The surface this nanobody covers on its target, D-alanyl-D-alanine dipeptidase, is built mostly from loops, with small contributions from a helix and a strand. Much of it is apolar and rich in proline, but a polar, charged edge runs alongside. Nothing here was measured in a laboratory: the structures and the effects of every change are computed predictions.

Target sequence: MPIFTRRVRALAVTLAATAGLAVPMPAQAAPSKAFVALSDVAPSILQDIRYDTRHNFVGRRIDGYRQPLCILTRQAAEGLRKAQAELLRQGYTLKVYDCYRPQRAVDHFVRWAKDLADEKMKAEFYPDVAKDRLFADGYIAEKSGHSRGSTMDLTLVRLPPPFQRPYVPGEPLQACFAPRDQRFPDNTVDMGTGYDCFDPLAHTDNPAITGTARQHRDLLRSTMAAAGFRNLPEEWWHFTLNGEPFPDTYFDFPVSRGSLH

Starting binder sequence: QVQLQESGGGLVQAGGSLRLSCAASGSTIKNFAVGWYRQAPGKQRELVAVIIAEVTFYADSVKGRFTISRDNAKNTVYLQMDSLRPEDTAVYYCNALDTRLPTANYWGQGTQVTVSS

The two are predicted to dock like this:
Amino acid sequence: MPIFTRRVRALAVTLAATAGLAVPMPAQAAPSKAFVALSDVAPSILQDIRYDTRHNFVGRRIDGYRQPLCILTRQAAEGLRKAQAELLRQGYTLKVYDCYRPQRAVDHFVRWAKDLADEKMKAEFYPDVAKDRLFADGYIAEKSGHSRGSTMDLTLVRLPPPFQRPYVPGEPLQACFAPRDQRFPDNTVDMGTGYDCFDPLAHTDNPAITGTARQHRDLLRSTMAAAGFRNLPEEWWHFTLNGEPFPDTYFDFPVSRGSLH
Amino acid sequence: QVQLQESGGGLVQAGGSLRLSCAASGSTIKNFAVGWYRQAPGKQRELVAVIIAEVTFYADSVKGRFTISRDNAKNTVYLQMDSLRPEDTAVYYCNALDTRLPTANYWGQGTQVTVSS
Repeated sequence: MPIFTRRVRALAVTLAATAGLAVPMPAQAAPSKAFVALSDVAPSILQDIRYDTRHNFVGRRIDGYRQPLCILTRQAAEGLRKAQAELLRQGYTLKVYDCYRPQRAVDHFVRWAKDLADEKMKAEFYPDVAKDRLFADGYIAEKSGHSRGSTMDLTLVRLPPPFQRPYVPGEPLQACFAPRDQRFPDNTVDMGTGYDCFDPLAHTDNPAITGTARQHRDLLRSTMAAAGFRNLPEEWWHFTLNGEPFPDTYFDFPVSRGSLH
Repeated sequence: QVQLQESGGGLVQAGGSLRLSCAASGSTIKNFAVGWYRQAPGKQRELVAVIIAEVTFYADSVKGRFTISRDNAKNTVYLQMDSLRPEDTAVYYCNALDTRLPTANYWGQGTQVTVSS
């Protein structure tokens, strides 16, 4: 029987005196012990939780992010621990940009995409995409795999991790597909674009991506595949656990330690 | 804000040993990538060793002679330096990078190590 709020049971009482009806689990609460903070499972993985900051394609903290945490299903977090162990042997660490994303955060992206006047982050994240095309071109969707709890956005960082200067709101923006030395100096290895680059260059197998950036994308994908994750072909950073424990549930609890139990 | 204080430097004969300490205050560093760097006069600062969680990494020039370790109860990272050579002479700096916020990067003031022949 899915998790049931006491309010739903009260509604059923007015209809009939039967106690046997199944109630769907509320998407606003994490199932007991099903979700973990990644830092409790794999503390060596770096975290740069962009949607809890102003450095993202919207330009403000996204609805539902209350702390800069990577929250994942336990199974996905254990898969990342396996991938991390292999990468550490090779002189790399993972860095996550996003993990579980509440549905209210996805709804925020939808409202933002419909606000055509708000283009303050366009110069970095979608310089070549008209904002009124973001839905039609598939960059923004009304449902995200991230809300199922076993999807993450991540990259590689070489050990020892280089310094990464903070983003300063209002600073001049650099296109996410500019040459490496002209992009925001994220301490990631070169992947050919920055994170959340709404551009065909972000497609994992784009043939314009060559050299060390090609090697880095291939290393990330092969290591994640060996750990049980599949890549989204349109986004070099995006991976989902094979055999997700919640393949049909889009959760809406906030990103906070208070959501974990 | 994390503040780092190095100690344990000094003058030592070649072949000798020293233990450097990097004591942190202001916040626990158990979730930090903590590294030792050194800078000899006229040279660029270079990595010596780093510890992240339980994983250690060493520069080739110090492998087998230096050991990095962490004592979370004392909020301190150590560099045990054995079989010291004159070329190990430098100011040694501690660096801590918060793995949960990689823009949170802190340096100590440094401690002098001098190895005489």

Residues are numbered sequentially along each chain, not by an antibody scheme. On the target, P43 to D48 form one loop stretch, and L159 to P166 form another. L88 lies in a helix and K95 in a strand.

In the starting binder, framework residue L47 sat on P160, while I52 and V55 of CDR2 met S44 and L88. CDR3 supplied the rest: L97 against P161, T99 along P43 to Q47, P102 by Q47 and D48, T103 by Q164 and P166, and N105 on F163.

Each candidate was made from the working design, the best so far, and replaced it only if it was predicted to bind more tightly.

### Candidate 1: T99I

T99 sits in CDR3. Its side chain hydrogen-bonded to the backbone of target residue P43 and touched L46, while its own backbone paired with that of Q47.

With isoleucine, predicted binding was reduced, so the starting binder remained the working design. I99 kept the backbone pairing and rested on P43, as did A53, but contact with L46 was gone. The likely cost was the hydroxyl, since isoleucine's side chain cannot hydrogen-bond.

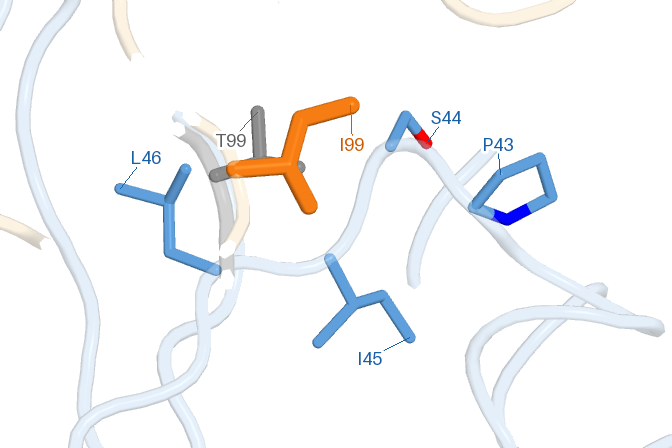
T99I, with the old side chain in gray, the new one in orange and target residues P43, S44, I45 and L46 in blue. Throughout, dashed lines are the polar contacts of just the one model drawn; only those that persist from model to model count as bonds in the text.

### Candidate 2: A33V

A33, in CDR1, made no lasting contact with the target. The substitution enlarged a very small apolar side chain.

Predicted binding was improved, and A33V was carried forward. V33 now lay against P161, while binder residues N31 and I52 gained contacts with P43 and L159. Valine's extra apolar bulk probably suited the proline surface.

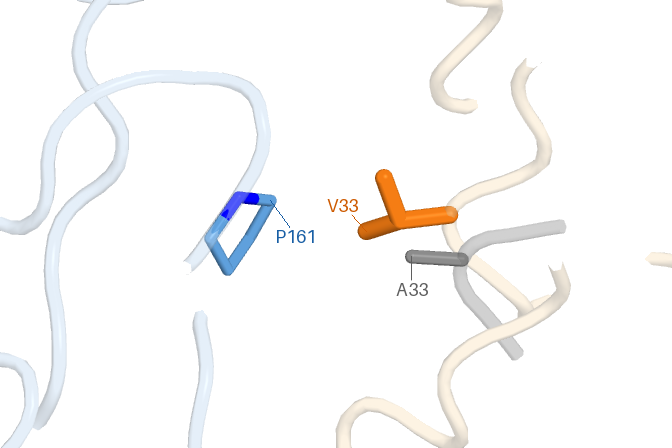
A33V beside target residue P161.

### Candidate 3: R100H/T103L

Both substitutions were in CDR3. R100 made only a marginal contact with Q47, whereas T103 sat firmly against P166.

The pair was predicted to bind much more weakly, and the working design stayed as it was. H100 grazed S39 and Q47, and L103 had only slight contacts with Q47, K95 and Q164. L97 gained L46, but N31 lost P43 and P102 lost D48. An apolar leucine beside polar K95 and Q164 may have been a poor match, though the two changes cannot be separated.

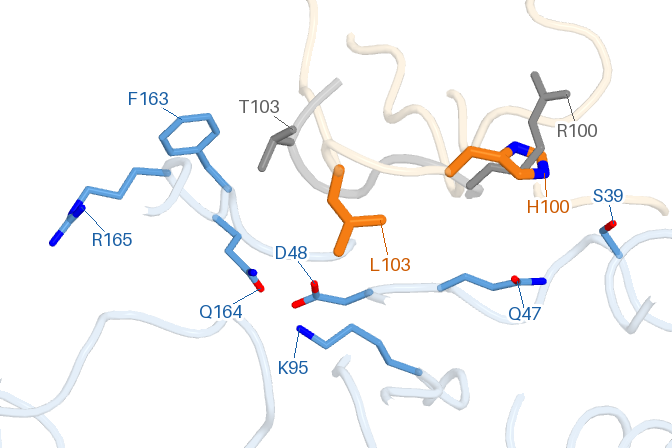
R100H/T103L near target residues S39, Q47, D48, K95, F163, Q164 and R165.

### Candidate 4: L97I/P102E

This candidate also changed two CDR3 residues. L97 rested on P161, and P102 lay against Q47 and D48.

Predicted binding was reduced, and neither substitution was kept. I97 still met P161. E102 reached L46, K95 and Q164 and formed a salt bridge with K95, but it also brought a negative charge close to D48. That repulsion may have outweighed the salt bridge, although L97I could have contributed to the loss.

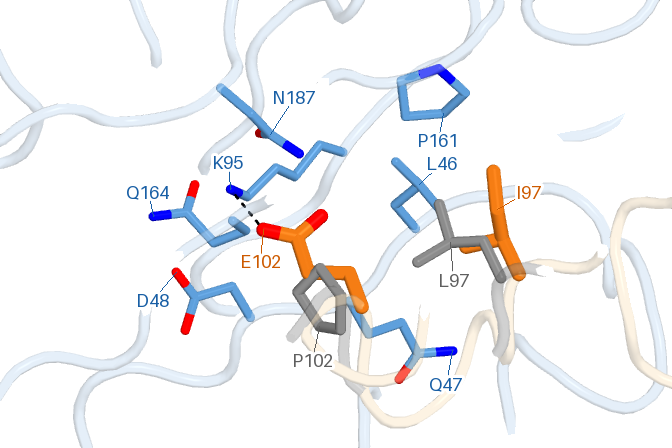
L97I/P102E near target residues L46, Q47, D48, K95, P161, Q164 and N187.

### Candidate 5: V50I/N105T

V50, in CDR2, made only a light contact with P160. N105, in CDR3, rested on F163.

Together, the substitutions were predicted to bind much more tightly, and both joined the working design. I50 now sat firmly on P160, while T105 kept the contact with F163. Isoleucine's slightly larger apolar side chain offers a plausible reason, but N105T was not tested alone, so the credit remains shared.

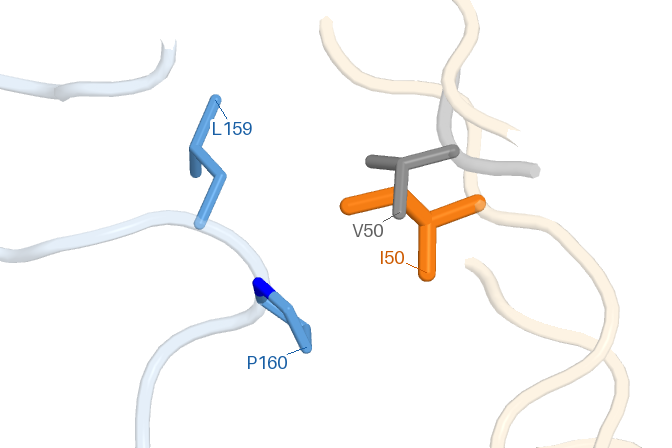
V50I beside target residues L159 and P160.

### Candidate 6: T99V

T99 still made its side-chain hydrogen bond to the backbone of P43 and its backbone pairing with Q47, and now touched S44 as well as L46. Valine is close to threonine in size but has no hydroxyl.

The candidate was predicted to bind much more weakly and was set aside. V99 retained L46 and the Q47 pairing but lost the bond to P43 and the contact with S44. N31 also came away from P43, though P102 gained Q164. With size nearly unchanged, the missing hydroxyl is the likeliest cause.

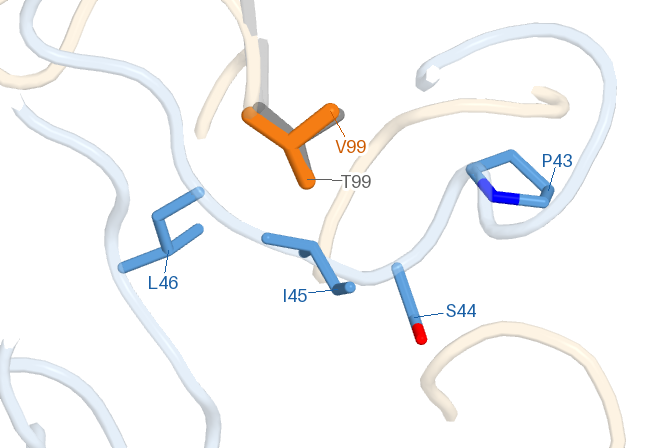
T99V near target residues P43, S44, I45 and L46.

### Candidate 7: A53F

A53, in CDR2, made only a faint contact with S44. Phenylalanine put a large aromatic ring in its place.

Predicted binding was greatly reduced, and alanine stayed. F53 did rest on P43, and no other contact was lost, so the contacts do not explain the result. The ring may simply have been too bulky for this position.

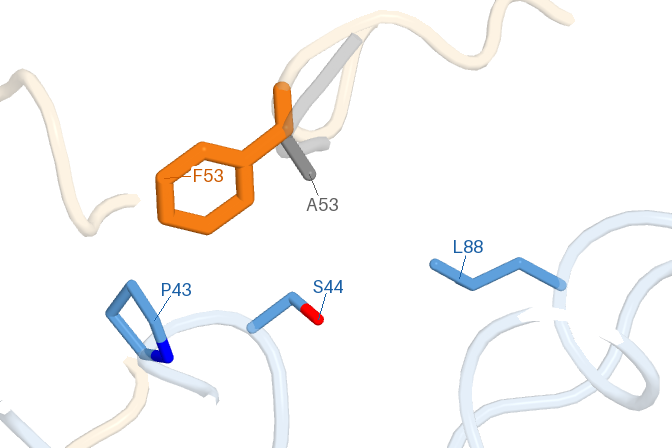
A53F near target residues P43, S44 and L88.

### Candidate 8: F57I/T99Q

F57, in CDR2, lay against G91 and L159. T99 had the same contacts as before: P43, S44, L46 and Q47.

The double substitution was predicted to bind much more weakly, leaving the working design in place. I57 kept L159 but lost G91. Q99 kept both hydrogen bonds and L46 but lost S44. A53 gained P43 and T103 gained R165, while N31 lost P43 and I52 lost L88. Exchanging the aromatic ring for a smaller side chain may have cost contact, but the two effects cannot be told apart.

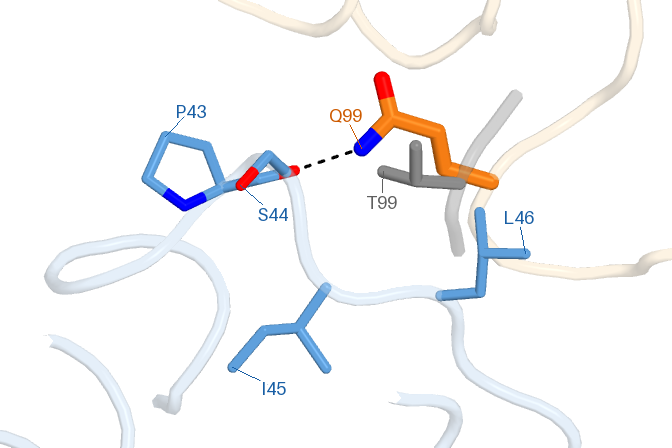
The T99Q part of F57I/T99Q, near target residues P43, S44, I45 and L46.

### Candidate 9: F57W

Here F57 was changed alone. Its ring met G91 and L159, and tryptophan offered a larger one.

Predicted binding was reduced, and phenylalanine was retained. W57 made no lasting contact with the target. The larger side chain probably did not fit where phenylalanine had.

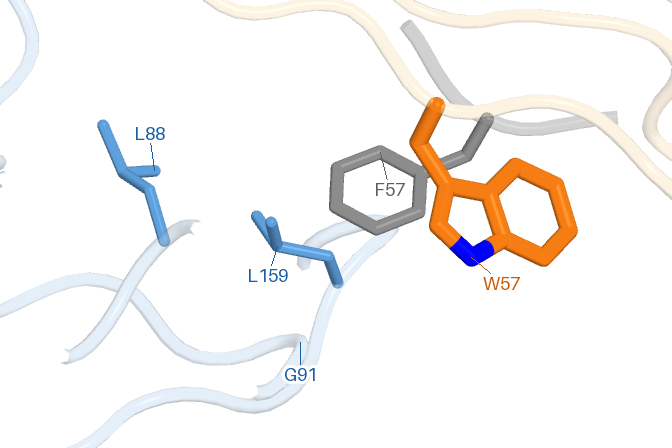
F57W near target residues L88, G91 and L159.

### Candidate 10: P102V

P102, in CDR3, now touched only D48. Valine is also apolar but lacks proline's rigid ring.

This substitution was predicted to bind more tightly and entered the working design. V102 met L46, D48 and K95, and its backbone hydrogen-bonded with that of Q47. The broader set of contacts is the likely reason.

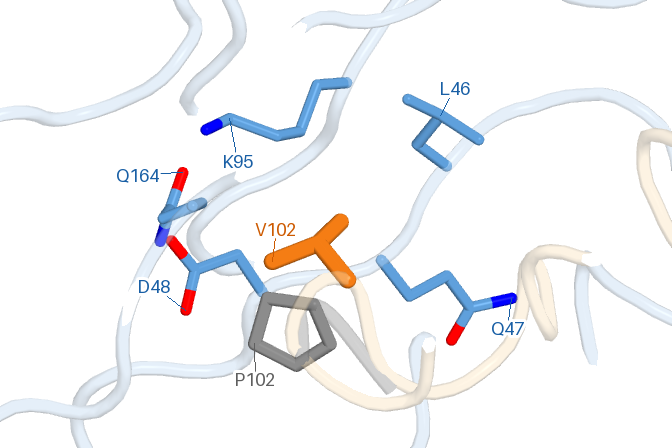
P102V near target residues L46, Q47, D48, K95 and Q164.

### Candidate 11: V102F

V102 had just brought contacts with L46, D48 and K95, plus the backbone bond with Q47. Phenylalanine kept the position apolar but made it much larger.

The candidate was predicted to bind much more weakly, so V102 stayed. The model gave no reliable placement, and new contacts cannot be read from it. The added bulk is a possible cause.

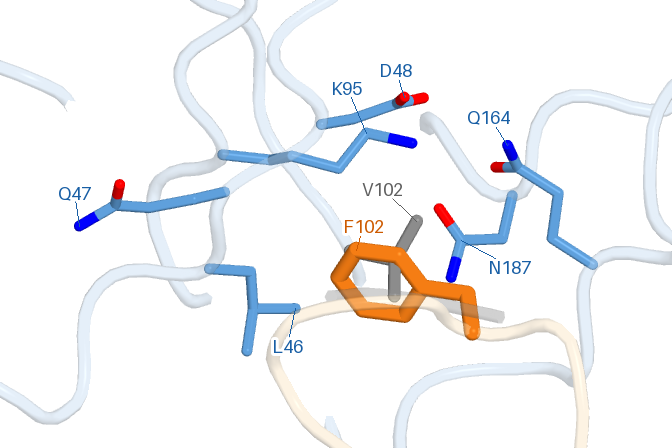
V102F near target residues L46, Q47, D48, K95, Q164 and N187.

### Candidate 12: I50W

I50 in CDR2 rested on L159 and P160. Tryptophan replaced it with a far larger aromatic side chain.

Predicted binding was reduced, and isoleucine remained. W50 kept both contacts, and R100 gained S39, but N31 lost P43 and F57 lost both G91 and L159. The bulk of tryptophan may have disturbed its neighbors.

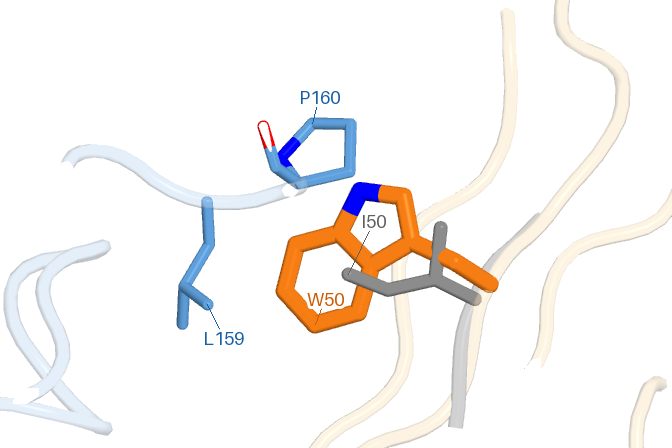
I50W beside target residues L159 and P160.

### Candidate 13: T99I

The first substitution was tried again, now in the improved background. T99 still bonded through its side chain to the backbone of P43, touched S44 and L46, and paired with Q47.

Predicted binding was again reduced, and threonine stayed. I99 touched P43, S44 and L46 and kept its Q47 pairing, but the side-chain hydrogen bond was gone. N31 lost P43, and V102 lost its backbone bond with Q47. Good apolar contact apparently did not replace the hydroxyl.

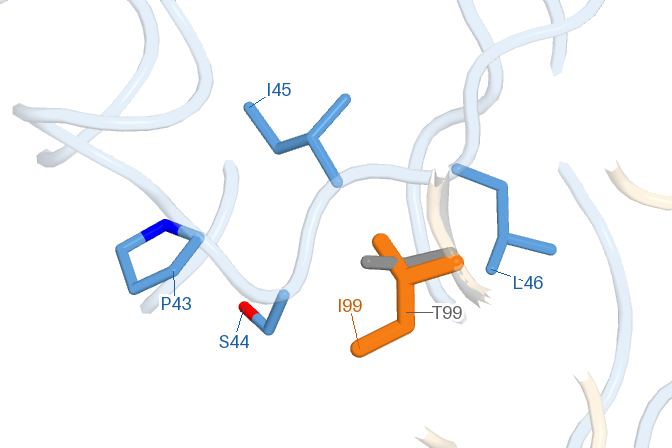
T99I in the later working design, near target residues P43, S44, I45 and L46.

### Candidate 14: V102R

V102 still joined L46, D48 and K95 and held its backbone bond with Q47. Arginine brought length and a positive charge.

The candidate was predicted to bind much more weakly and was not adopted. Again there was no reliable placement from which to read contacts. Repulsion from the like-charged K95 may have contributed.

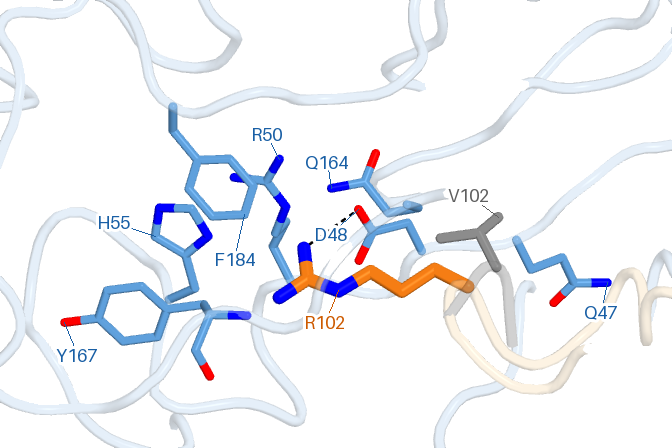
V102R near target residues Q47, D48, R50, H55, Q164, Y167 and F184.

### The design that resulted

The overall best was the working design carrying A33V/V50I/P102V/N105T, predicted to bind much more tightly than the starting binder.

Final binder sequence: QVQLQESGGGLVQAGGSLRLSCAASGSTIKNFVVGWYRQAPGKQRELVAIIIAEVTFYADSVKGRFTISRDNAKNTVYLQMDSLRPEDTAVYYCNALDTRLVTATYWGQGTQVTVSS

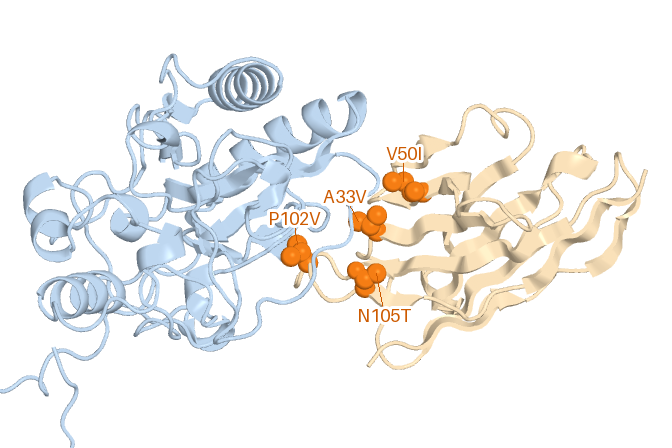
The whole final complex, with the target in pale blue, the binder in pale orange and the side chains that differ from the start as orange spheres.

### What this surface asks for

The predictions favor a snug apolar patch joined to a precise polar contact. Valine at 33 suited P161, and isoleucine at 50 suited L159 and P160, although its gain came together with N105T. Tryptophan at 50 was too much. Phenylalanine was favored at 57 over tryptophan, and probably over isoleucine, which was tried only alongside T99Q. Position 53 favored small alanine over phenylalanine.

Position 99 favored threonine, whose hydroxyl reaches the backbone of P43. Valine and isoleucine lost that bond. Glutamine kept it yet did not rescue a double substitution, so the bond alone may not be enough.

Position 102 favored a compact, uncharged side chain: valine over proline, with phenylalanine and arginine much worse. Glutamate also fared worse, though alongside L97I. Keeping L97 and T103 is the cautious choice, since their replacements were tested only in pairs. L47, I52 and V55 also line the apolar contact but were never varied. The main things to avoid are oversized rings at 50, 53, 57 and 102, charge at 102, and loss of the hydroxyl at 99.